# Mutating a minibinder against the autoproteolytic subunit of DNA polymerase V

The target is the autoproteolytic subunit of bacterial translesion error-prone DNA polymerase V.

Target sequence: MSKKLTVTHIVSYDEGTEQKFPMYGNKLSAGFPSPADDFLDKKIDLNEHLIKHPAATFFIRVEGDSMIHAGIFSGDTLIVDRSLQAANGKVVVAVLNGEFLVKRLKKIRNKIFLEAENPKYDPIEITESTPFEIWGVVTTVIHPL

Starting binder: MKIELLEEEDDYVIVEYDGEIYKLYKNIGSTNKYTLPVVDENDKLKKVIRFKIENDKVILLPQ

This is the structural model for those sequences.
């Protein structure tokens, strides 16, 4: 049964852990860099790379198919930043009808829409009478293969 | 179903709901509205509750 993309699990980011991995074409390594390394690739800490505002960052698990054309699939994990402004065109976690929904925010003239990335779902127009909140901005999709 | 206000600071509140304590930051663009994502022990989302704080009181918002 098709259903709109909703949040199933939510976890706040915990800053207590650092891990660094090679960015490209190198061995995965957690060891100390050696002064004798001749072909040192730049290492990346995924938390540092992906998490710009740690105290405002949450991880959510999602289910549903309303955002598949944005590359968000059921079972994915999303990184959400609650400190970002929800500008036009951002993918957001919205509170609507007591649920967390993942939608693309569209601001056209004086109107606000929550749009799916799937033609099976119609846009939702937000009016002044709609009980609506933007909870956070989605910055990253983690899609397991 | 009762949210109790334990602490109110400039940018967050501490509330108790169903025996659990939550630290909640204000909703984006709001001065007094909050969203409580109620989770179980496995971080599974059970419900979302919107509320506001006025005059040191918790007031539920339309859900």

No experiment stands behind these structures and outcomes; all are computed predictions.

## L45V and V48T

The binder's loop residue L45 rests against target V7 and F100 and pairs its backbone with target T8, while strand residue V48 touches target V95 and F100. In this binder, L45V with V48T reduces predicted binding.

The variant cannot be placed reliably on the target. Shortening one side chain and making the other polar may weaken the hydrophobic cover over target F100.

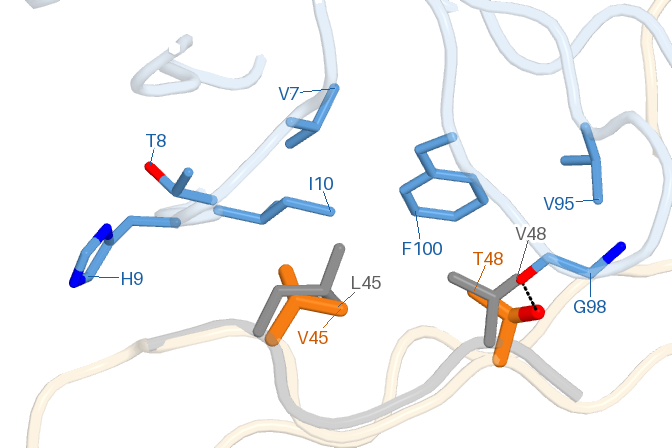
L45V and V48T near target V7, T8, V95 and F100, with old side chains gray, new ones orange and target residues blue. The close-ups each come from a single predicted structure, whose polar contacts are dashed; a bond that most other predictions lack is treated as absent in the text.

## D43G

D43, in a binder loop, shares a backbone hydrogen bond with target I10 and touches target V11. The D43G variant is predicted to bind about as tightly as the starting design.

Glycine keeps the hydrogen bond and loses the other contact, suggesting that the main chain does the useful work here.

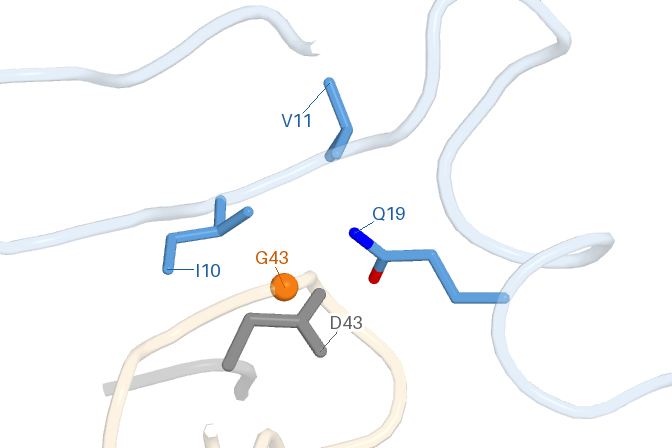
D43G beside target I10, V11 and Q19.

## Y25F

The binder's strand residue Y25 only grazes target R82. As a variant of the starting design, Y25F is expected to be an equally effective binder.

F25 meets target A55 and hydrogen-bonds through its backbone to target R82. These contacts bring no clear benefit, and the hydroxyl seems dispensable. The starting design is kept.

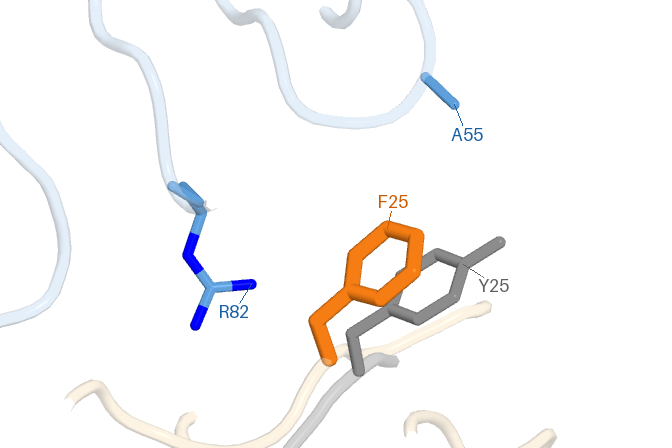
Y25F beside target A55 and R82.

## N27S

N27, in a binder loop, lies against target E133 and hydrogen-bonds to it. With N27S, the binder is predicted to be on par with the starting design.

Serine preserves both interactions, so a smaller donor apparently suffices. Nearby, binder T35 gains a hydrogen bond to that glutamate while binder K33 loses its salt bridge to it. The mutation is not retained.

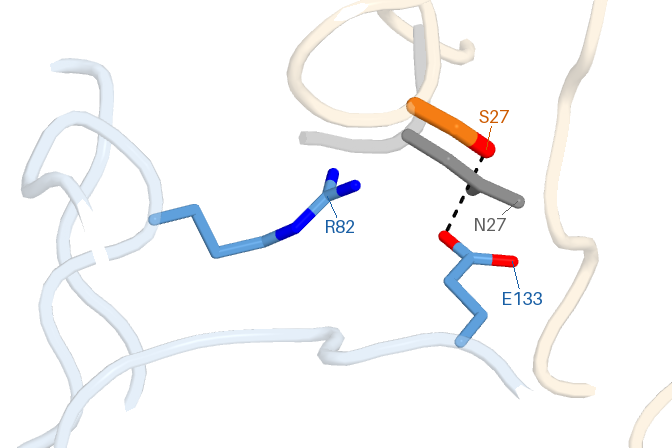
N27S with target R82 and E133.

## I28M, P37Q and V39L

The binder's loop residue I28 contacts target I134 and G136. On a binder strand, P37 sits against target I10 and F100, and V39 brushes target I10. What I28M, P37Q and V39L produce together is much weaker predicted binding.

No dependable bound structure emerges. A polar glutamine may suit the hydrophobic patch poorly, but any of the three mutations could be responsible.

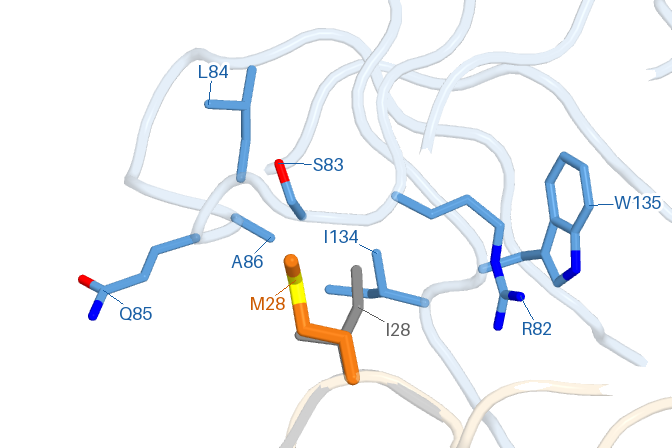
I28M, with the variant laid onto the earlier design's pose, near target L84, Q85, A86, I134 and W135.

## L24E

The binder's strand residue L24 has no lasting contact with the target. In this binder, L24E greatly boosts predicted binding, and the variant becomes the best design so far.

E24 forms a salt bridge with target R82 and a hydrogen bond with target W135. Its neighbor Y25 now settles against target A55 and A56, although binder V48 and R50 lose some contacts. The likely lesson is that an idle hydrophobic residue near a charged target group can become an anchor when given the opposite charge.

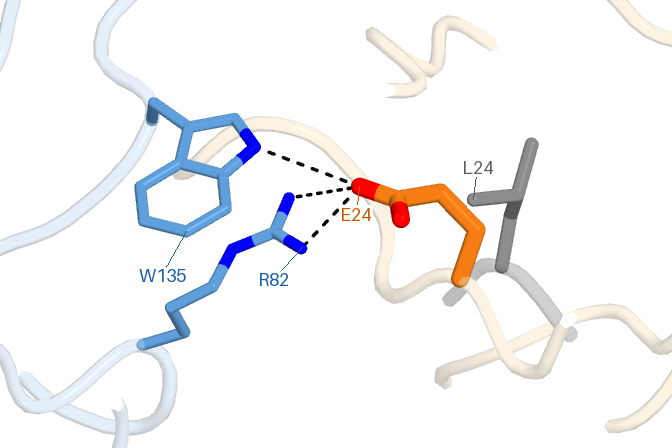
L24E with target R82 and W135.

## Y25F and D56G

Binder Y25 now touches target A55, A56 and F58, with hydrogen bonds to the backbone of target A55 and, through its own backbone, to target R82. The binder's loop residue D56 makes no consistent contact. The Y25F, D56G variant is predicted to bind more tightly than the best design so far, and both mutations are carried forward.

F25 keeps everything except the bond to target A55, and G56 stays off the interface. The contacts do not explain the gain. Y25F was neutral before E24 arrived, so either its context matters or glycine helps the binder's loop.

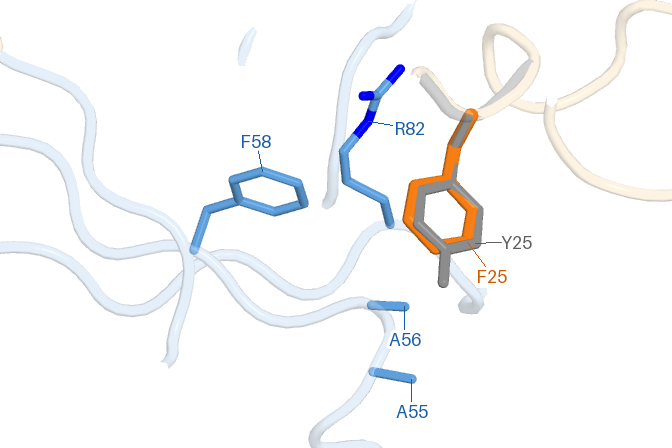
Y25F among target A55, A56, F58 and R82.

## K33H, P37V and V48L

Three binder strand residues change: K33 forms a salt bridge with target E133, P37 contacts target I10, F100 and W135, and V48 contacts target G98 and F100. As a variant of the best design so far, K33H with P37V and V48L is a weaker predicted binder.

H33 offers a hydrogen bond in place of the salt bridge, V37 keeps proline's partners, and L48 adds target V95 and E99. However, binder E24 and T35 both lose hydrogen bonds to target W135. The extra hydrophobic contact may not repay these polar losses.

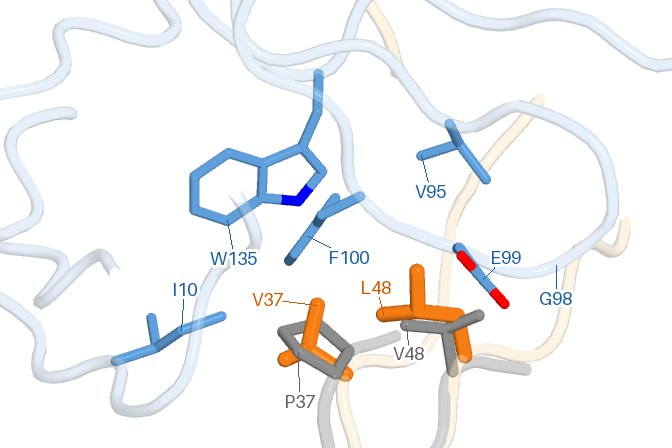
P37V and V48L near target I10, V95, G98, E99, F100 and W135.

## N27W, V39F and D43V

Binder N27 hydrogen-bonds to target E133, V39 skims target I10, and D43 pairs with that isoleucine's backbone while touching target V11. With N27W, V39F and D43V, the binder is predicted to be far poorer than the best design so far.

Its position on the target becomes uncertain. Two bulky rings may crowd the interface, though the three effects cannot be separated.

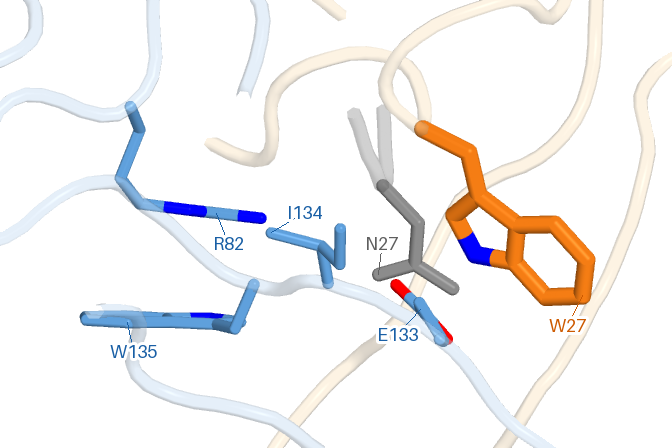
N27W near target R82, E133, I134 and W135.

## P37T and N42S

Binder P37 lies against target I10, F100 and W135, while N42, in a binder loop, scarcely reaches target H9. What P37T and N42S produce is much weaker predicted binding.

Both new residues keep the old contacts, but the E24 hydrogen bond to target W135 and the K33 salt bridge to target E133 disappear. The same two were lost in the variant containing P37V. A beta-branched side chain at 37 may shift the binder, although neither variant tests this alone.

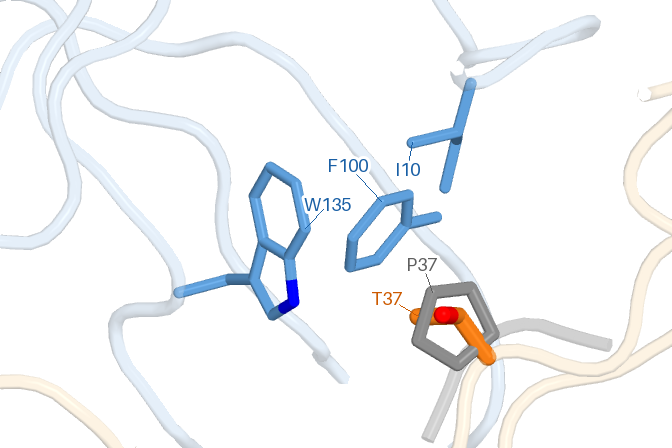
P37T beside target I10, F100 and W135.

## R50N and Q63S

The binder's strand residue R50 touches target V95 and forms a salt bridge with target E133, while its terminal Q63 grazes target G98. In this binder, R50N with Q63S leaves predicted binding essentially unaltered, and neither is kept.

N50 and S63 make only faint contacts. The lost salt bridge seems expendable, perhaps because binder N27 and K33 already engage the same glutamate.

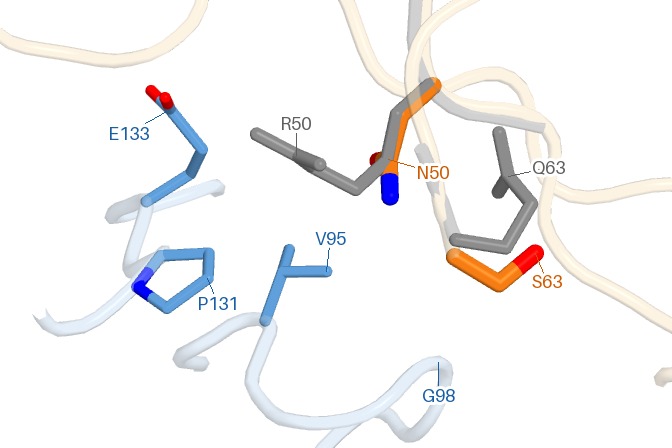
R50N and Q63S near target V95, G98, P131 and E133.

## E20K, K33R and P37A

The binder's strand residue E20 has no regular target partner, K33 pairs with target E133, and P37 touches target I10, F100 and W135. The E20K, K33R, P37A variant is predicted to bind more tightly than the best design so far, and takes its place.

K20 remains off the interface, R33 keeps the salt bridge, and A37 touches only target F100. Elsewhere, binder K23 gains a hydrogen bond to the backbone of target A55, F25 gains contact with target R82, and I28 reaches target A86. A small residue at 37 may let the binder seat better, but the credit belongs to the three mutations together.

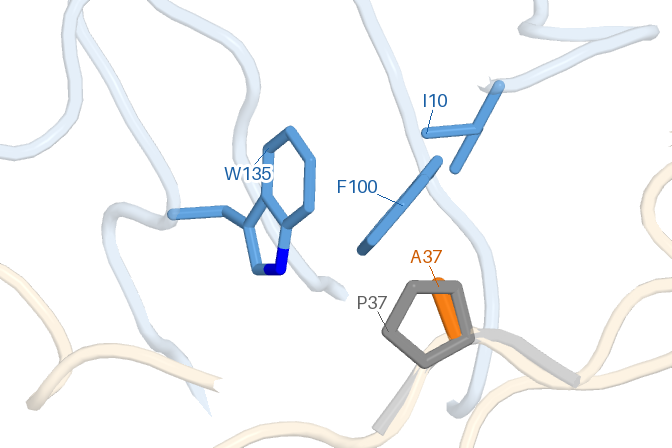
P37A with target I10, F100 and W135.

## Q63F

Binder Q63 now shares a backbone hydrogen bond with target G98. As a variant of the best design so far, Q63F is expected to bind equally well, and is not adopted.

F63 lies against target V95, N97 and G98, while binder R50 loses its hold on target V95 and P131. The ring seems to exchange one set of contacts for another.

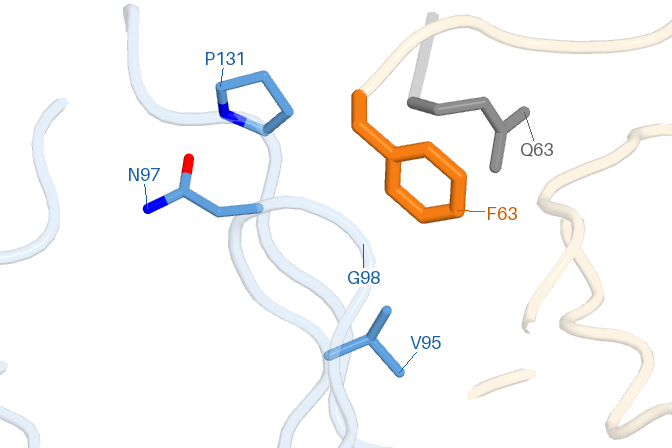
Q63F near target V95, N97, G98 and P131.

## K23I, F25V and N27E

Binder K23 hydrogen-bonds to the backbone of target A55, F25 nestles among target A55, A56, F58 and R82, and N27 hydrogen-bonds to target E133. With K23I, F25V and N27E, the binder is predicted to be far poorer than the best design so far.

The model finds no trustworthy placement. Each mutation has a plausible cost: isoleucine has no side-chain donor, valine fills less space than the ring, and glutamate brings a like charge toward target E133.

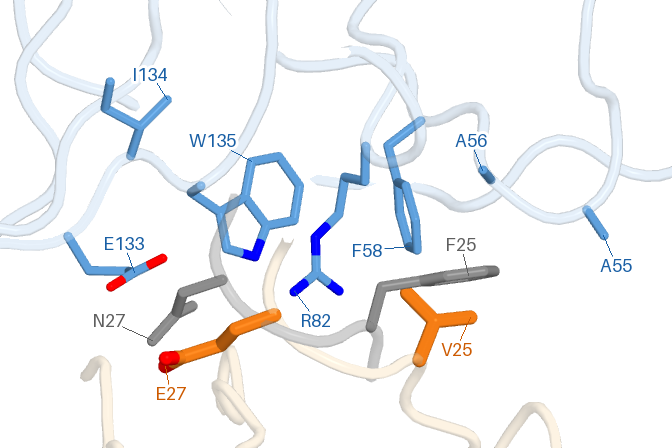
F25V and N27E near target A55, A56, F58, R82 and E133.

## R50I

Binder R50 touches target V95, P131 and E133 and forms a salt bridge with the last. What R50I produces is essentially unaltered predicted binding, so arginine stays.

I50 still touches target V95 and E133, though binder T35 loses its backbone hydrogen bond to target W135. As R50N suggested, this position appears not to need a charge.

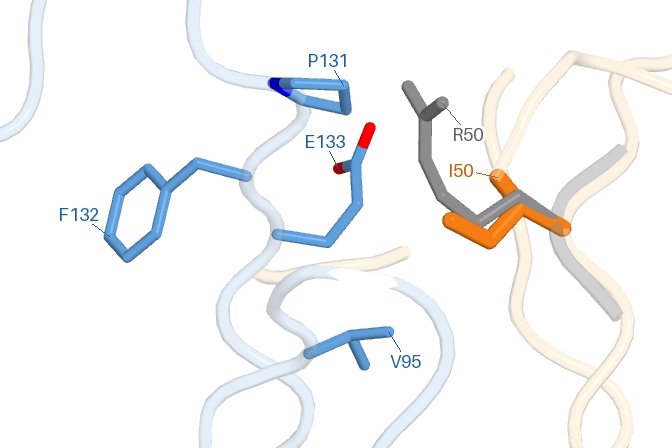
R50I with target V95, P131, F132 and E133.

## N27Q

Binder N27 rests against target E133 and hydrogen-bonds to it. In this binder, N27Q sharply reduces predicted binding.

Q27 still touches the glutamate, but the hydrogen bond is gone, and binder I28 and T35 lose interactions with target W135. One extra methylene probably misplaces the amide and disturbs its neighbors. Length seems critical: the shorter serine was tolerated, whereas the larger tryptophan and glutamate both appeared in much poorer variants.

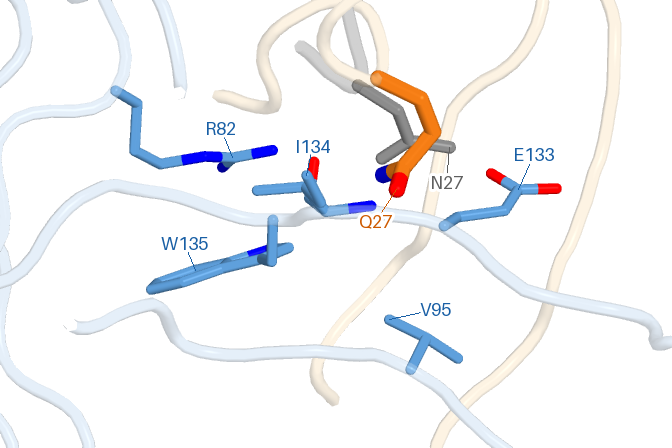
N27Q near target R82, V95, E133, I134 and W135.

## Q63R

Binder Q63 meets target G98 backbone to backbone. The Q63R variant is predicted to bind about as tightly as the best design so far, which stays unchanged.

R63 hydrogen-bonds to the backbone of target N97 and touches target G98. With serine, phenylalanine and arginine all tolerated, this terminal side chain seems to matter little.

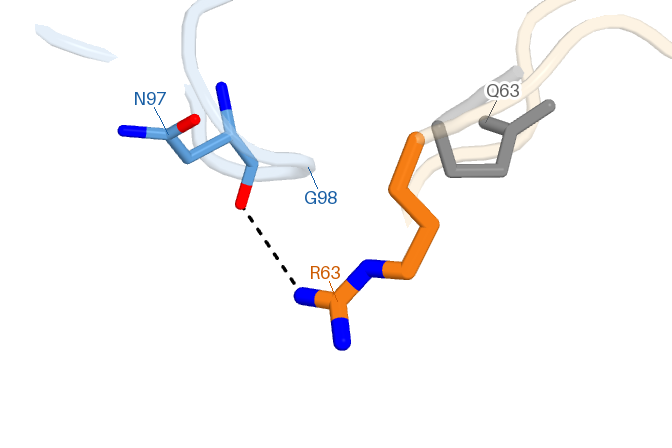
Q63R beside target N97 and G98.

## E24K, K44R and R50A

Binder E24 forms the salt bridge with target R82, loop residue K44 touches target H9, and R50 contacts target V95, P131 and E133. As a variant of the best design so far, E24K with K44R and R50A is a much weaker predicted binder.

R44 keeps its contact, but K24 and A50 disengage, and binder K23 and F25 both lose touch with target A55. Charge reversal opposite target R82 is the likeliest cause, given the large gain from L24E and the tolerance at 50, though it is not isolated here.

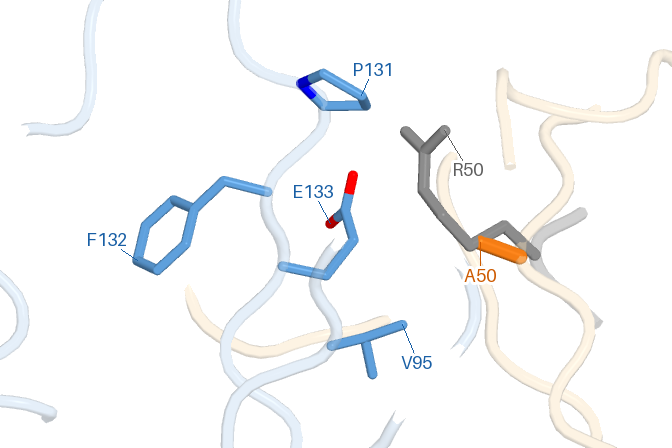
R50A near target V95, P131, F132 and E133.

## The final design

The best design overall carries E20K, L24E, Y25F, K33R, P37A and D56G. It is predicted to bind far better than the starting design, with a confidently modelled interface.

Final binder: MKIELLEEEDDYVIVEYDGKIYKEFKNIGSTNRYTLAVVDENDKLKKVIRFKIENGKVILLPQ

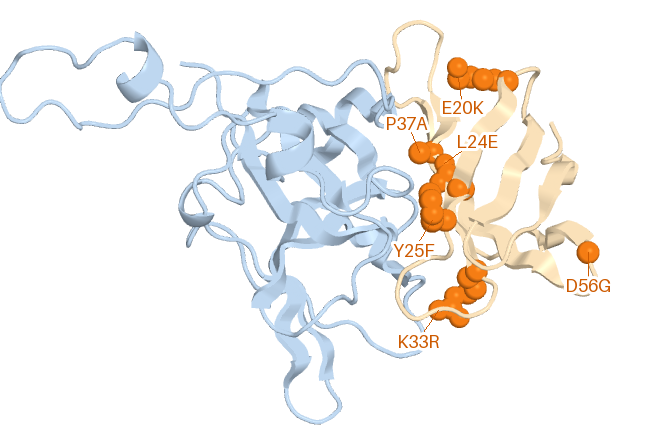
The final complex, with the target pale blue, the binder pale orange and the side chains that differ from the start as orange spheres.

## What this target wants from a binder

The predictions favor, above all, an acidic residue at binder position 24, facing target R82. Beside it, they favor an aromatic ring at 25 against target A55, A56 and F58. Target E133 is best met by a short hydrogen-bond donor at 27, asparagine or serine, and the better designs keep a positive side chain at 33.

Around target V95 and F100, the favored design has T35, a small A37, and hydrophobic L45 and V48, while I28 covers target L84 to A86 and I134 to G136. Most evidence on these positions comes from combined mutations or contacts alone. Backbone hydrogen bonds from binder 28, 35, 43 and 45 to target I134, W135, I10 and T8, respectively, complete the core of the interface. Side chains at 50 and 63 appear fairly free to vary, as may that at 43.

The predictions argue most clearly against lengthening residue 27. More tentatively, they disfavor a positive charge at 24, polar or branched residues at 37, and less hydrophobic cover at 45 and 48.